Nanobody substitutions against a Rho-binding antiterminator

The target is a Rho-binding antiterminator from Bacteroidota, or possibly one domain of that protein. Its site is made mostly of beta strands, with contributions from loops and a helix, and mixes hydrophobic, polar and charged side chains.

Target sequence: MKREPYHPISCDFHSELELLAMRGTACEIVYLDEKDQTRTITDQIADLYTRRKEEFLLLRNGLTIRLDRLVSVNGMALKNYC

Starting nanobody: QVQLQESGGGLVQAGGSLRLSCAASAAIDSDYVMGWYRQAPGKERAAAAAARGGRTIYAADSVKGRFTISRDNAKNTVYLQMNSLKPEDTAVYYCAAEGEEPVVDPYWGQGTQVTVSS

Predicted starting complex, target first:
């Protein structure tokens, strides 16, 4: 079992995710999966939440993504914000 | 590893009500997401309702006001109360529980069939 420490994302990026979740619009989400491979999915963000000091999003399809695994959302890149 | 067992599905007339139950094999922390997903014939499985910390965190537009998710942590059970059922609610309903990994699909139950006749 390999669990990397959580590195919080920027406040500005988090605020953008909050807006997208509130609007309920489908987003193009690029993320690193558990094998560090880049994946792309288009889905709605069902919720944003914190669990044990780690921040997550839940997609409507059931996938959960810890926010530091995100690469970009709707072309907004996460890189260089931590 | 958590096993989920759904029950309560069946045949019901349009306008009717049905209550689904999902029993977990072990206690799931209330801070973890649990939910109900459904898959109609020819469609992808998608969330109907989800809850975390005793609150509904998501309900699909197609079921808002008709479906209510609730959770009994003492019994390790989550419920879906379905009211005002419509034929388009016909689907296999799956219970799901959030996994532990940073990026993960949920643990899935085996599914229970709900059929709504007109």
């Amino acid at each position: 079992m390999k669990r990397e420490p959580y590195h919080p994302i920027s406040c500005d990026f988090h605020s953008e995710l909050e807006l997208l979740a509130m609007r309920g619009t489908a987003c193009e989400i690029v993320y690193l999966d558990e094998k560090d491979q880049t994946r792309t999915i288009t889905d709605q963000i069902a919720d944003l939440y914190t669990r044990r000091k780690e921040e997550f999003l839940l997609l409507r399809n059931g996938l959960t993504i810890r926010l530091d695994r995100l690469v970009s959302v709707n072309g907004m890149a996460l890189k260089n914000y931590c | 590893q958590v096993q989920l067992q759904e029950s309560g599905g069946g045949l019901v007339q349009a306008g009717g009500s049905l209550r689904l139950s999902c029993a977990a094999s072990a206690a799931i922390d209330s801070d973890y997401v649990m939910g109900w997903y459904r898959q109609a014939p020819g469609k992808e499985r998608a969330a109907a309702a989800a809850a975390r910390g005793g609150r509904t965190i998501y309900a699909a537009d197609s079921v808002k006001g008709r479906f209510t998710i609730s959770r009994d942590n003492a019994k390790n059970t989550v419920y879906l109360q379905m009211n005002s059922l419509k034929p388009e609610d016909t689907a296999v309903y799956y219970c799901a529980a959030e996994g532990e990994e940073p990026v993960v699909d949920p643990y899935w139950g085996q599914g229970t069939q709900v059929t709504v006749s007109s």

Numbering runs sequentially along each chain and follows no antibody scheme. All structures and outcomes here are computed predictions, untested by experiment. Each mutant carries one substitution in the binder and is compared with the reference, the best design up to that point.

1. Does E98D make the binder stickier to the target? Prediction: no, less sticky. In the reference, Glu98 of the binder's CDR3 loop hydrogen-bonds to target Tyr49, lies against Tyr49 and Thr64, and forms a salt bridge with target Arg51. Aspartate keeps the charge but is one carbon shorter, so it may not reach these partners. The mutant cannot be placed reliably on the target, which leaves that explanation uncertain. Glu98 stays.

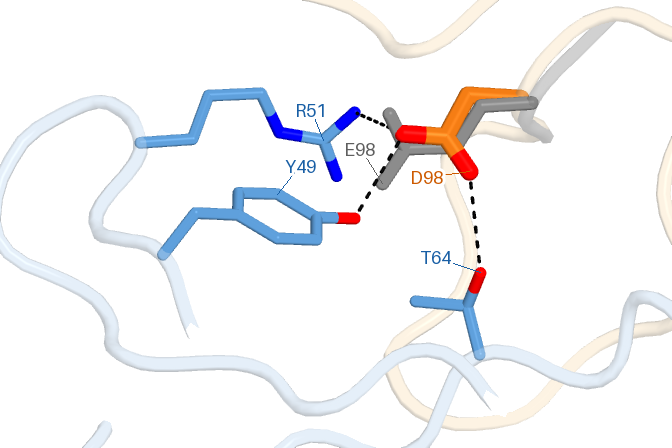
E98D near target Tyr49, Arg51 and Thr64, with the old side chain gray, the new one orange and target residues blue. The close-ups each come from a single predicted structure, whose polar contacts are dashed; the discussion ignores those that don't recur across predictions.

2. What effect does R52Q have on binding? Prediction: strongly positive. In CDR2, binder Arg52 rests on target Tyr49 and hydrogen-bonds to the backbone of target Thr50, and glutamine does both too. Binder Glu98 also shifts its packing from target Thr64 to Arg51. The likely benefit is that a neutral amide keeps the hydrogen bond without bringing positive charge near the target's Arg51 and Arg52. This mutant becomes the reference.

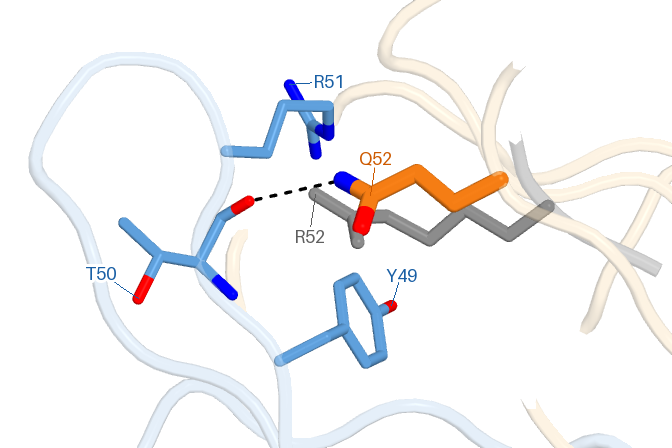
R52Q with target Tyr49, Thr50 and Arg51.

3. Is it correct to say that Y58L outperforms the reference? Prediction: no, it underperforms. Binder Tyr58, in CDR2, lies against target Ala46 and Arg60 and hydrogen-bonds to Arg60. Leucine, shorter and without a hydroxyl, makes no lasting contact. Binder Tyr32 also loses touch with target Arg52, and a new salt bridge from binder Arg55 to target Asp47 apparently cannot compensate. Tyr58 stays.

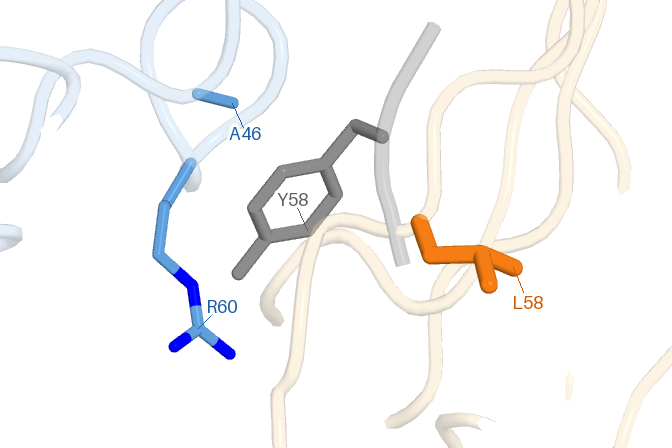
Y58L with target Ala46 and Arg60.

4. Is the E98Y mutant a better binder than the reference? Prediction: no, it is a much poorer one. Tyrosine settles against target Leu58, Gly62 and Thr64, giving up glutamate's bonds to target Tyr49 and Arg51. Binder Asp29 and Asp31 now pair with Arg51, but binder Tyr32 loses its hydrogen bond to that residue and its contact with target Arg52, and binder Ile57 leaves target Asp47. Together with E98D, this suggests that position 98 needs both glutamate's charge and its reach, so it is kept.

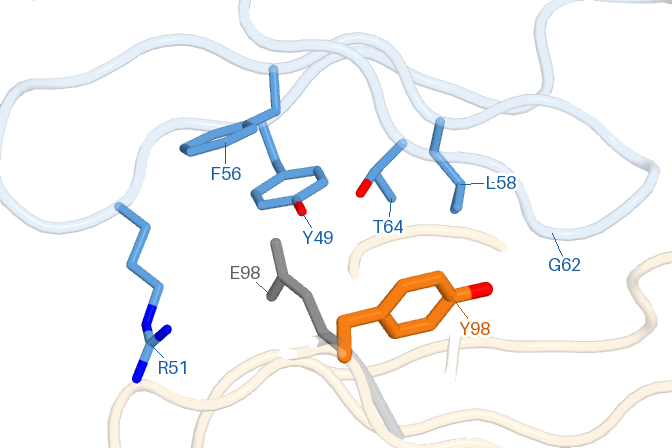
E98Y with target Tyr49, Arg51, Phe56, Leu58, Gly62 and Thr64.

5. Would P106A make the binder stickier? Prediction: no, less sticky. The ring of binder Pro106, in CDR3, sits against target Gly62, which alanine only grazes. Glycine has no side chain, so a ring can approach its backbone closely. Proline may also steady the loop. It is retained.

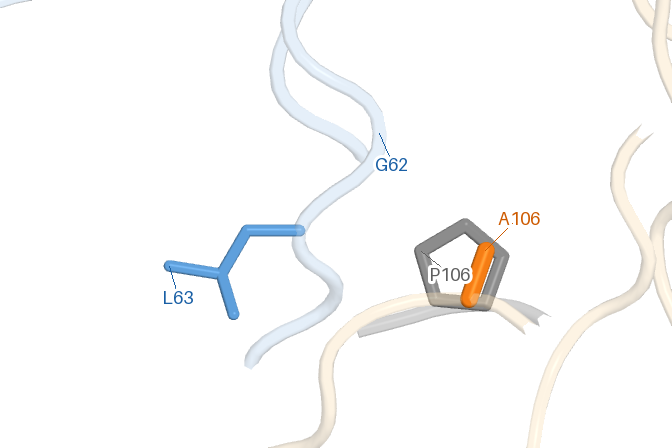
P106A with target Gly62 and Leu63.

6. How does Y58R affect binding? Prediction: very negatively. The model finds no dependable placement for this mutant, so its contacts cannot be read. Plausibly, arginine removes the ring that lay against target Ala46 and Arg60 and puts a positive charge beside the positive Arg60. Tyr58 remains.

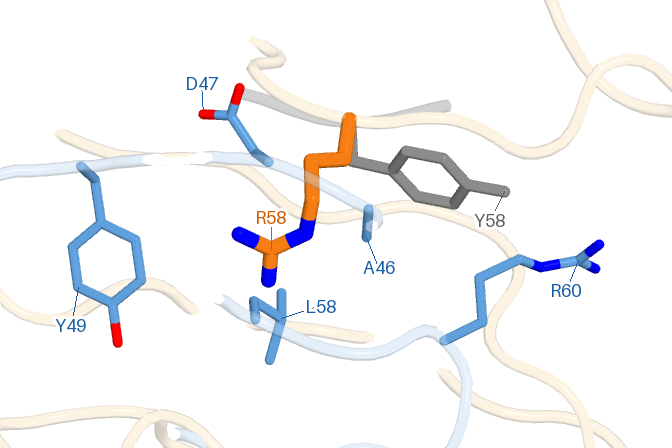
Y58R, laid onto the reference's pose, with target Ala46, Asp47, Tyr49, Leu58 and Arg60.

7. Does V104T outperform the reference? Prediction: yes, it does. Binder Val104, in CDR3, hydrogen-bonds through its backbone to the target strand at Thr64, and threonine keeps the same bonds. The contacts therefore do not explain the gain. Threonine has nearly valine's shape with a hydroxyl in place of one methyl, which may suit the polar neighbor better. The reference now carries R52Q+V104T.

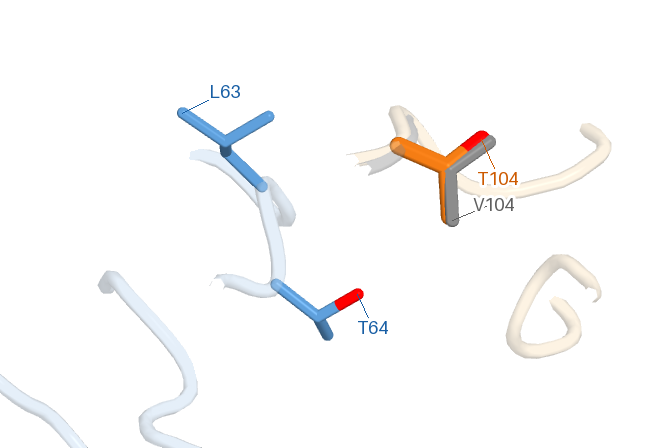
V104T with target Leu63 and Thr64.

8. Is the D29E version the better binder? Prediction: no, the two are on par. Binder Asp29, in CDR1, forms a salt bridge with Arg52 in a target loop, whereas the longer glutamate finds no steady partner. Since losing the bridge makes little difference, it probably contributes little, as is common for exposed charge pairs. Asp29 stays.

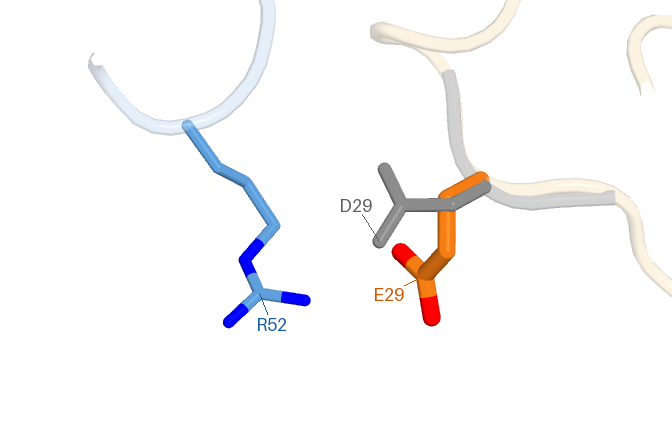
D29E with target Arg52.

9. Does D105K make the binder stickier? Prediction: no, about equally sticky. Binder Asp105, in CDR3, only brushes target Leu63, and the same holds for lysine. Tolerance of a full charge reversal suggests that this side chain has little part in the interface. The reference is unchanged.

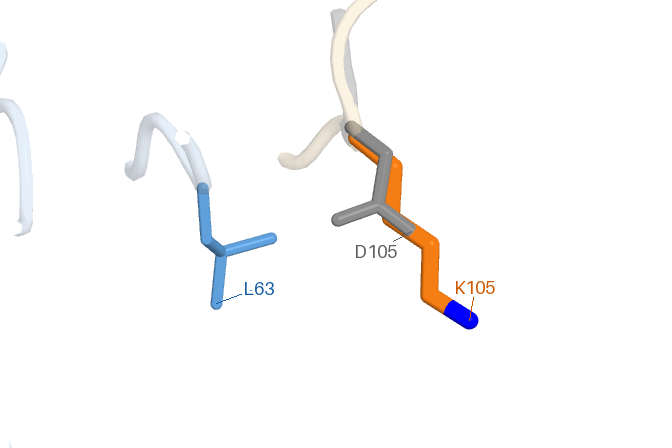
D105K with target Leu63.

10. What is the effect of Q52L on binding? Prediction: negative. Leucine can rest on target Tyr49, but it has no polar group to replace the hydrogen bond from binder Gln52 to the backbone of target Thr50. Being uncharged thus seems insufficient here, and the position appears to need a hydrogen-bonding side chain too. Gln52 is kept.

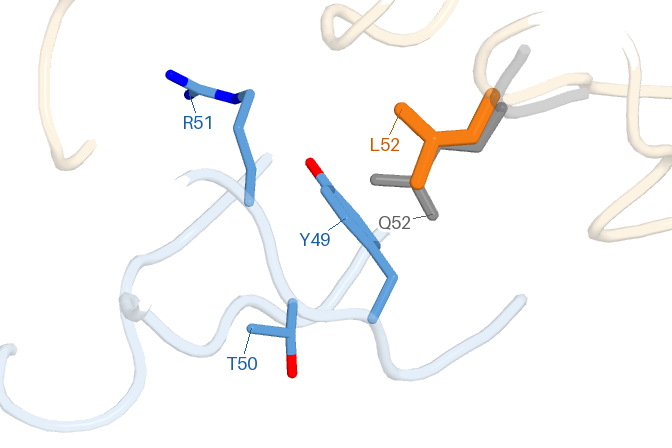
Q52L with target Tyr49, Thr50 and Arg51.

11. Is it fair to say that Y32W outperforms the reference? Prediction: no, it underperforms. Binder Tyr32, in CDR1, both lies against target Arg51 and hydrogen-bonds to it. Tryptophan preserves the packing but loses the bond. Aromatic rings pair well with arginine, yet a larger ring apparently cannot substitute for tyrosine's hydroxyl. Tyr32 stays.

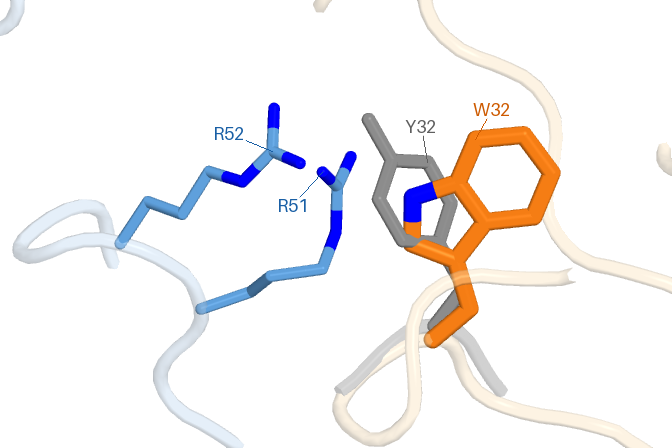
Y32W with target Arg51 and Arg52.

12. Does E101Q give a better binder than the reference? Prediction: no, they are on par. Binder Glu101, in CDR3, touches target Glu34, bringing two negative charges close together. Glutamine keeps the contact and removes the like-charge pairing, with no clear benefit. The repulsion may be weak to begin with, perhaps screened by water. Glu101 is retained.

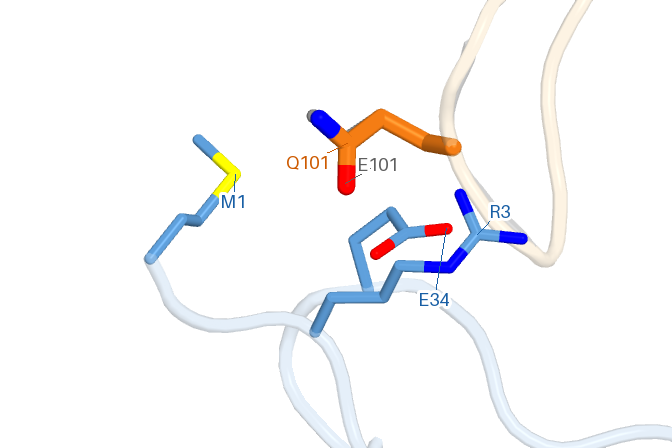
E101Q with target Met1, Arg3 and Glu34.

13. Is the binder stickier with Q52E? Prediction: no, far less sticky. Glutamate hardly reaches target Thr50 and loses glutamine's hydrogen bond to its backbone, while binder Tyr58 loses both its bond and its packing with target Arg60. An acid might seem attractive near target arginines, but a carboxylate cannot donate a hydrogen bond. If the partner is the backbone carbonyl of Thr50, that would explain why arginine and glutamine make the bond while leucine and glutamate do not. Gln52 stays.

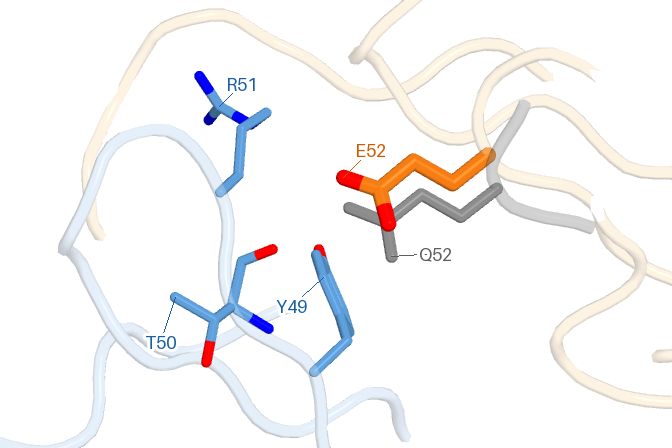
Q52E with target Tyr49, Thr50 and Arg51.

14. What does E101D do to binding? Prediction: the effect is neutral. Like glutamate, aspartate at binder position 101 touches target Glu34 and leaves a negative charge beside it. Neither shortening this side chain nor neutralizing it matters much, which suggests a permissive position. The reference stands.

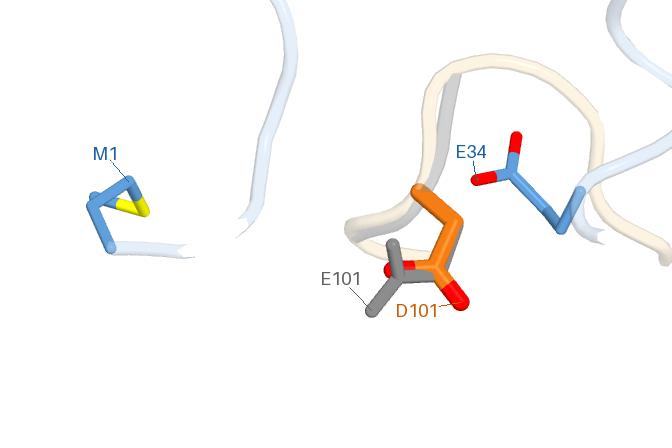
E101D with target Met1 and Glu34.

15. Is it correct that T104S outperforms the reference? Prediction: yes, it outperforms it. Serine keeps the backbone hydrogen bonds from binder position 104 to target Thr64 and adds one through its side chain. Without threonine's methyl group, the hydroxyl may be freer to turn toward its partner. The order of valine, threonine and serine fits a growing preference for a small polar residue. Ser104 is carried forward.

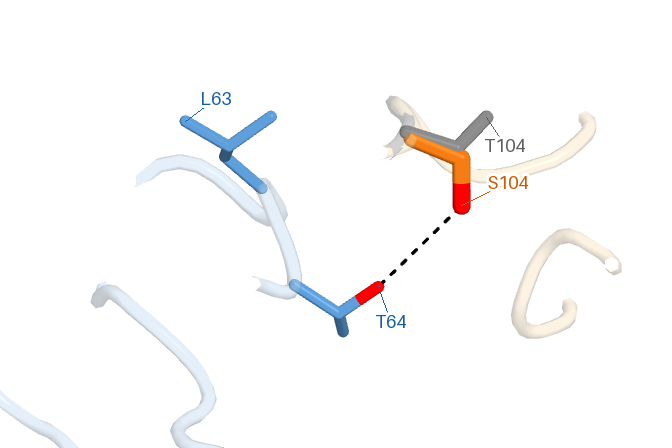
T104S with target Leu63 and Thr64.

16. Is the Y32K mutant a better binder than the reference? Prediction: no, it is far poorer. Binder Tyr32 lies against and hydrogen-bonds to target Arg51 and Arg52. Lysine touches only Arg51 and sets a like charge beside it. Arg51 loses its salt bridge and packing with binder Glu98 and pairs with binder Asp29 and Asp31 instead, while binder Ile57 moves from target Asp47 to Tyr49. Repulsion probably compounds the loss of tyrosine's bonds by disturbing this network. Tyr32 stays.

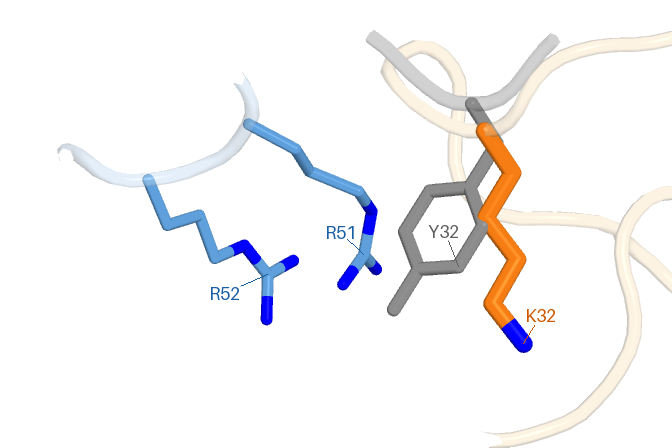
Y32K with target Arg51 and Arg52.

The best design overall is R52Q+V104S. It is predicted to bind far better than the starting nanobody, and its interface is modelled with confidence.

Final sequence: QVQLQESGGGLVQAGGSLRLSCAASAAIDSDYVMGWYRQAPGKERAAAAAAQGGRTIYAADSVKGRFTISRDNAKNTVYLQMNSLKPEDTAVYYCAAEGEEPVSDPYWGQGTQVTVSS

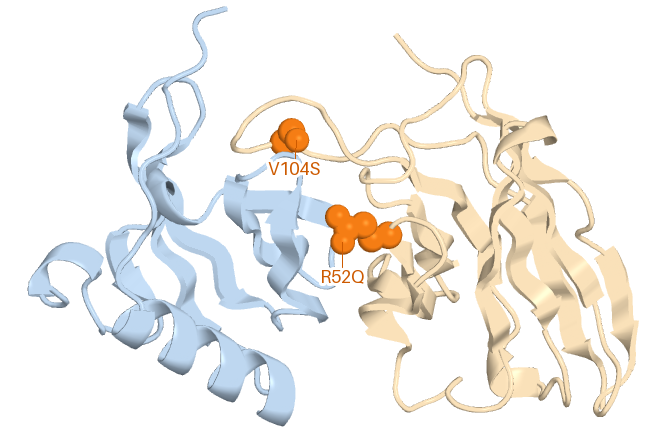
The whole final complex, with the target pale blue, the binder pale orange and the side chains that differ from the start as orange spheres.

Around target Tyr49 to Arg52, the predictions favor three binder side chains: glutamate at 98 to reach Tyr49 and Arg51, tyrosine at 32 to pack against and bond with the arginines, and a neutral hydrogen-bond donor, glutamine, at 52 for the Thr50 backbone. They also favor tyrosine at binder position 58 against target Ala46 and Arg60. Along the target strand from Gly62 to Arg66, they favor backbone pairing with CDR3, a small hydroxyl side chain at 104 and proline at 106. Binder Tyr37, Ala47, Pro102 and Val103 also make contacts, but their preferences are untested.

The predictions argue against positive charge at binder positions 32, 52 and 58, all near target arginines, and against an acid at 52. They also disfavor shortening Glu98 or trading the hydrogen bonds at 32, 52, 58 or 98 for hydrophobic bulk. Binder positions 29, 101 and 105 tolerate the substitutions tried, with no predicted gain.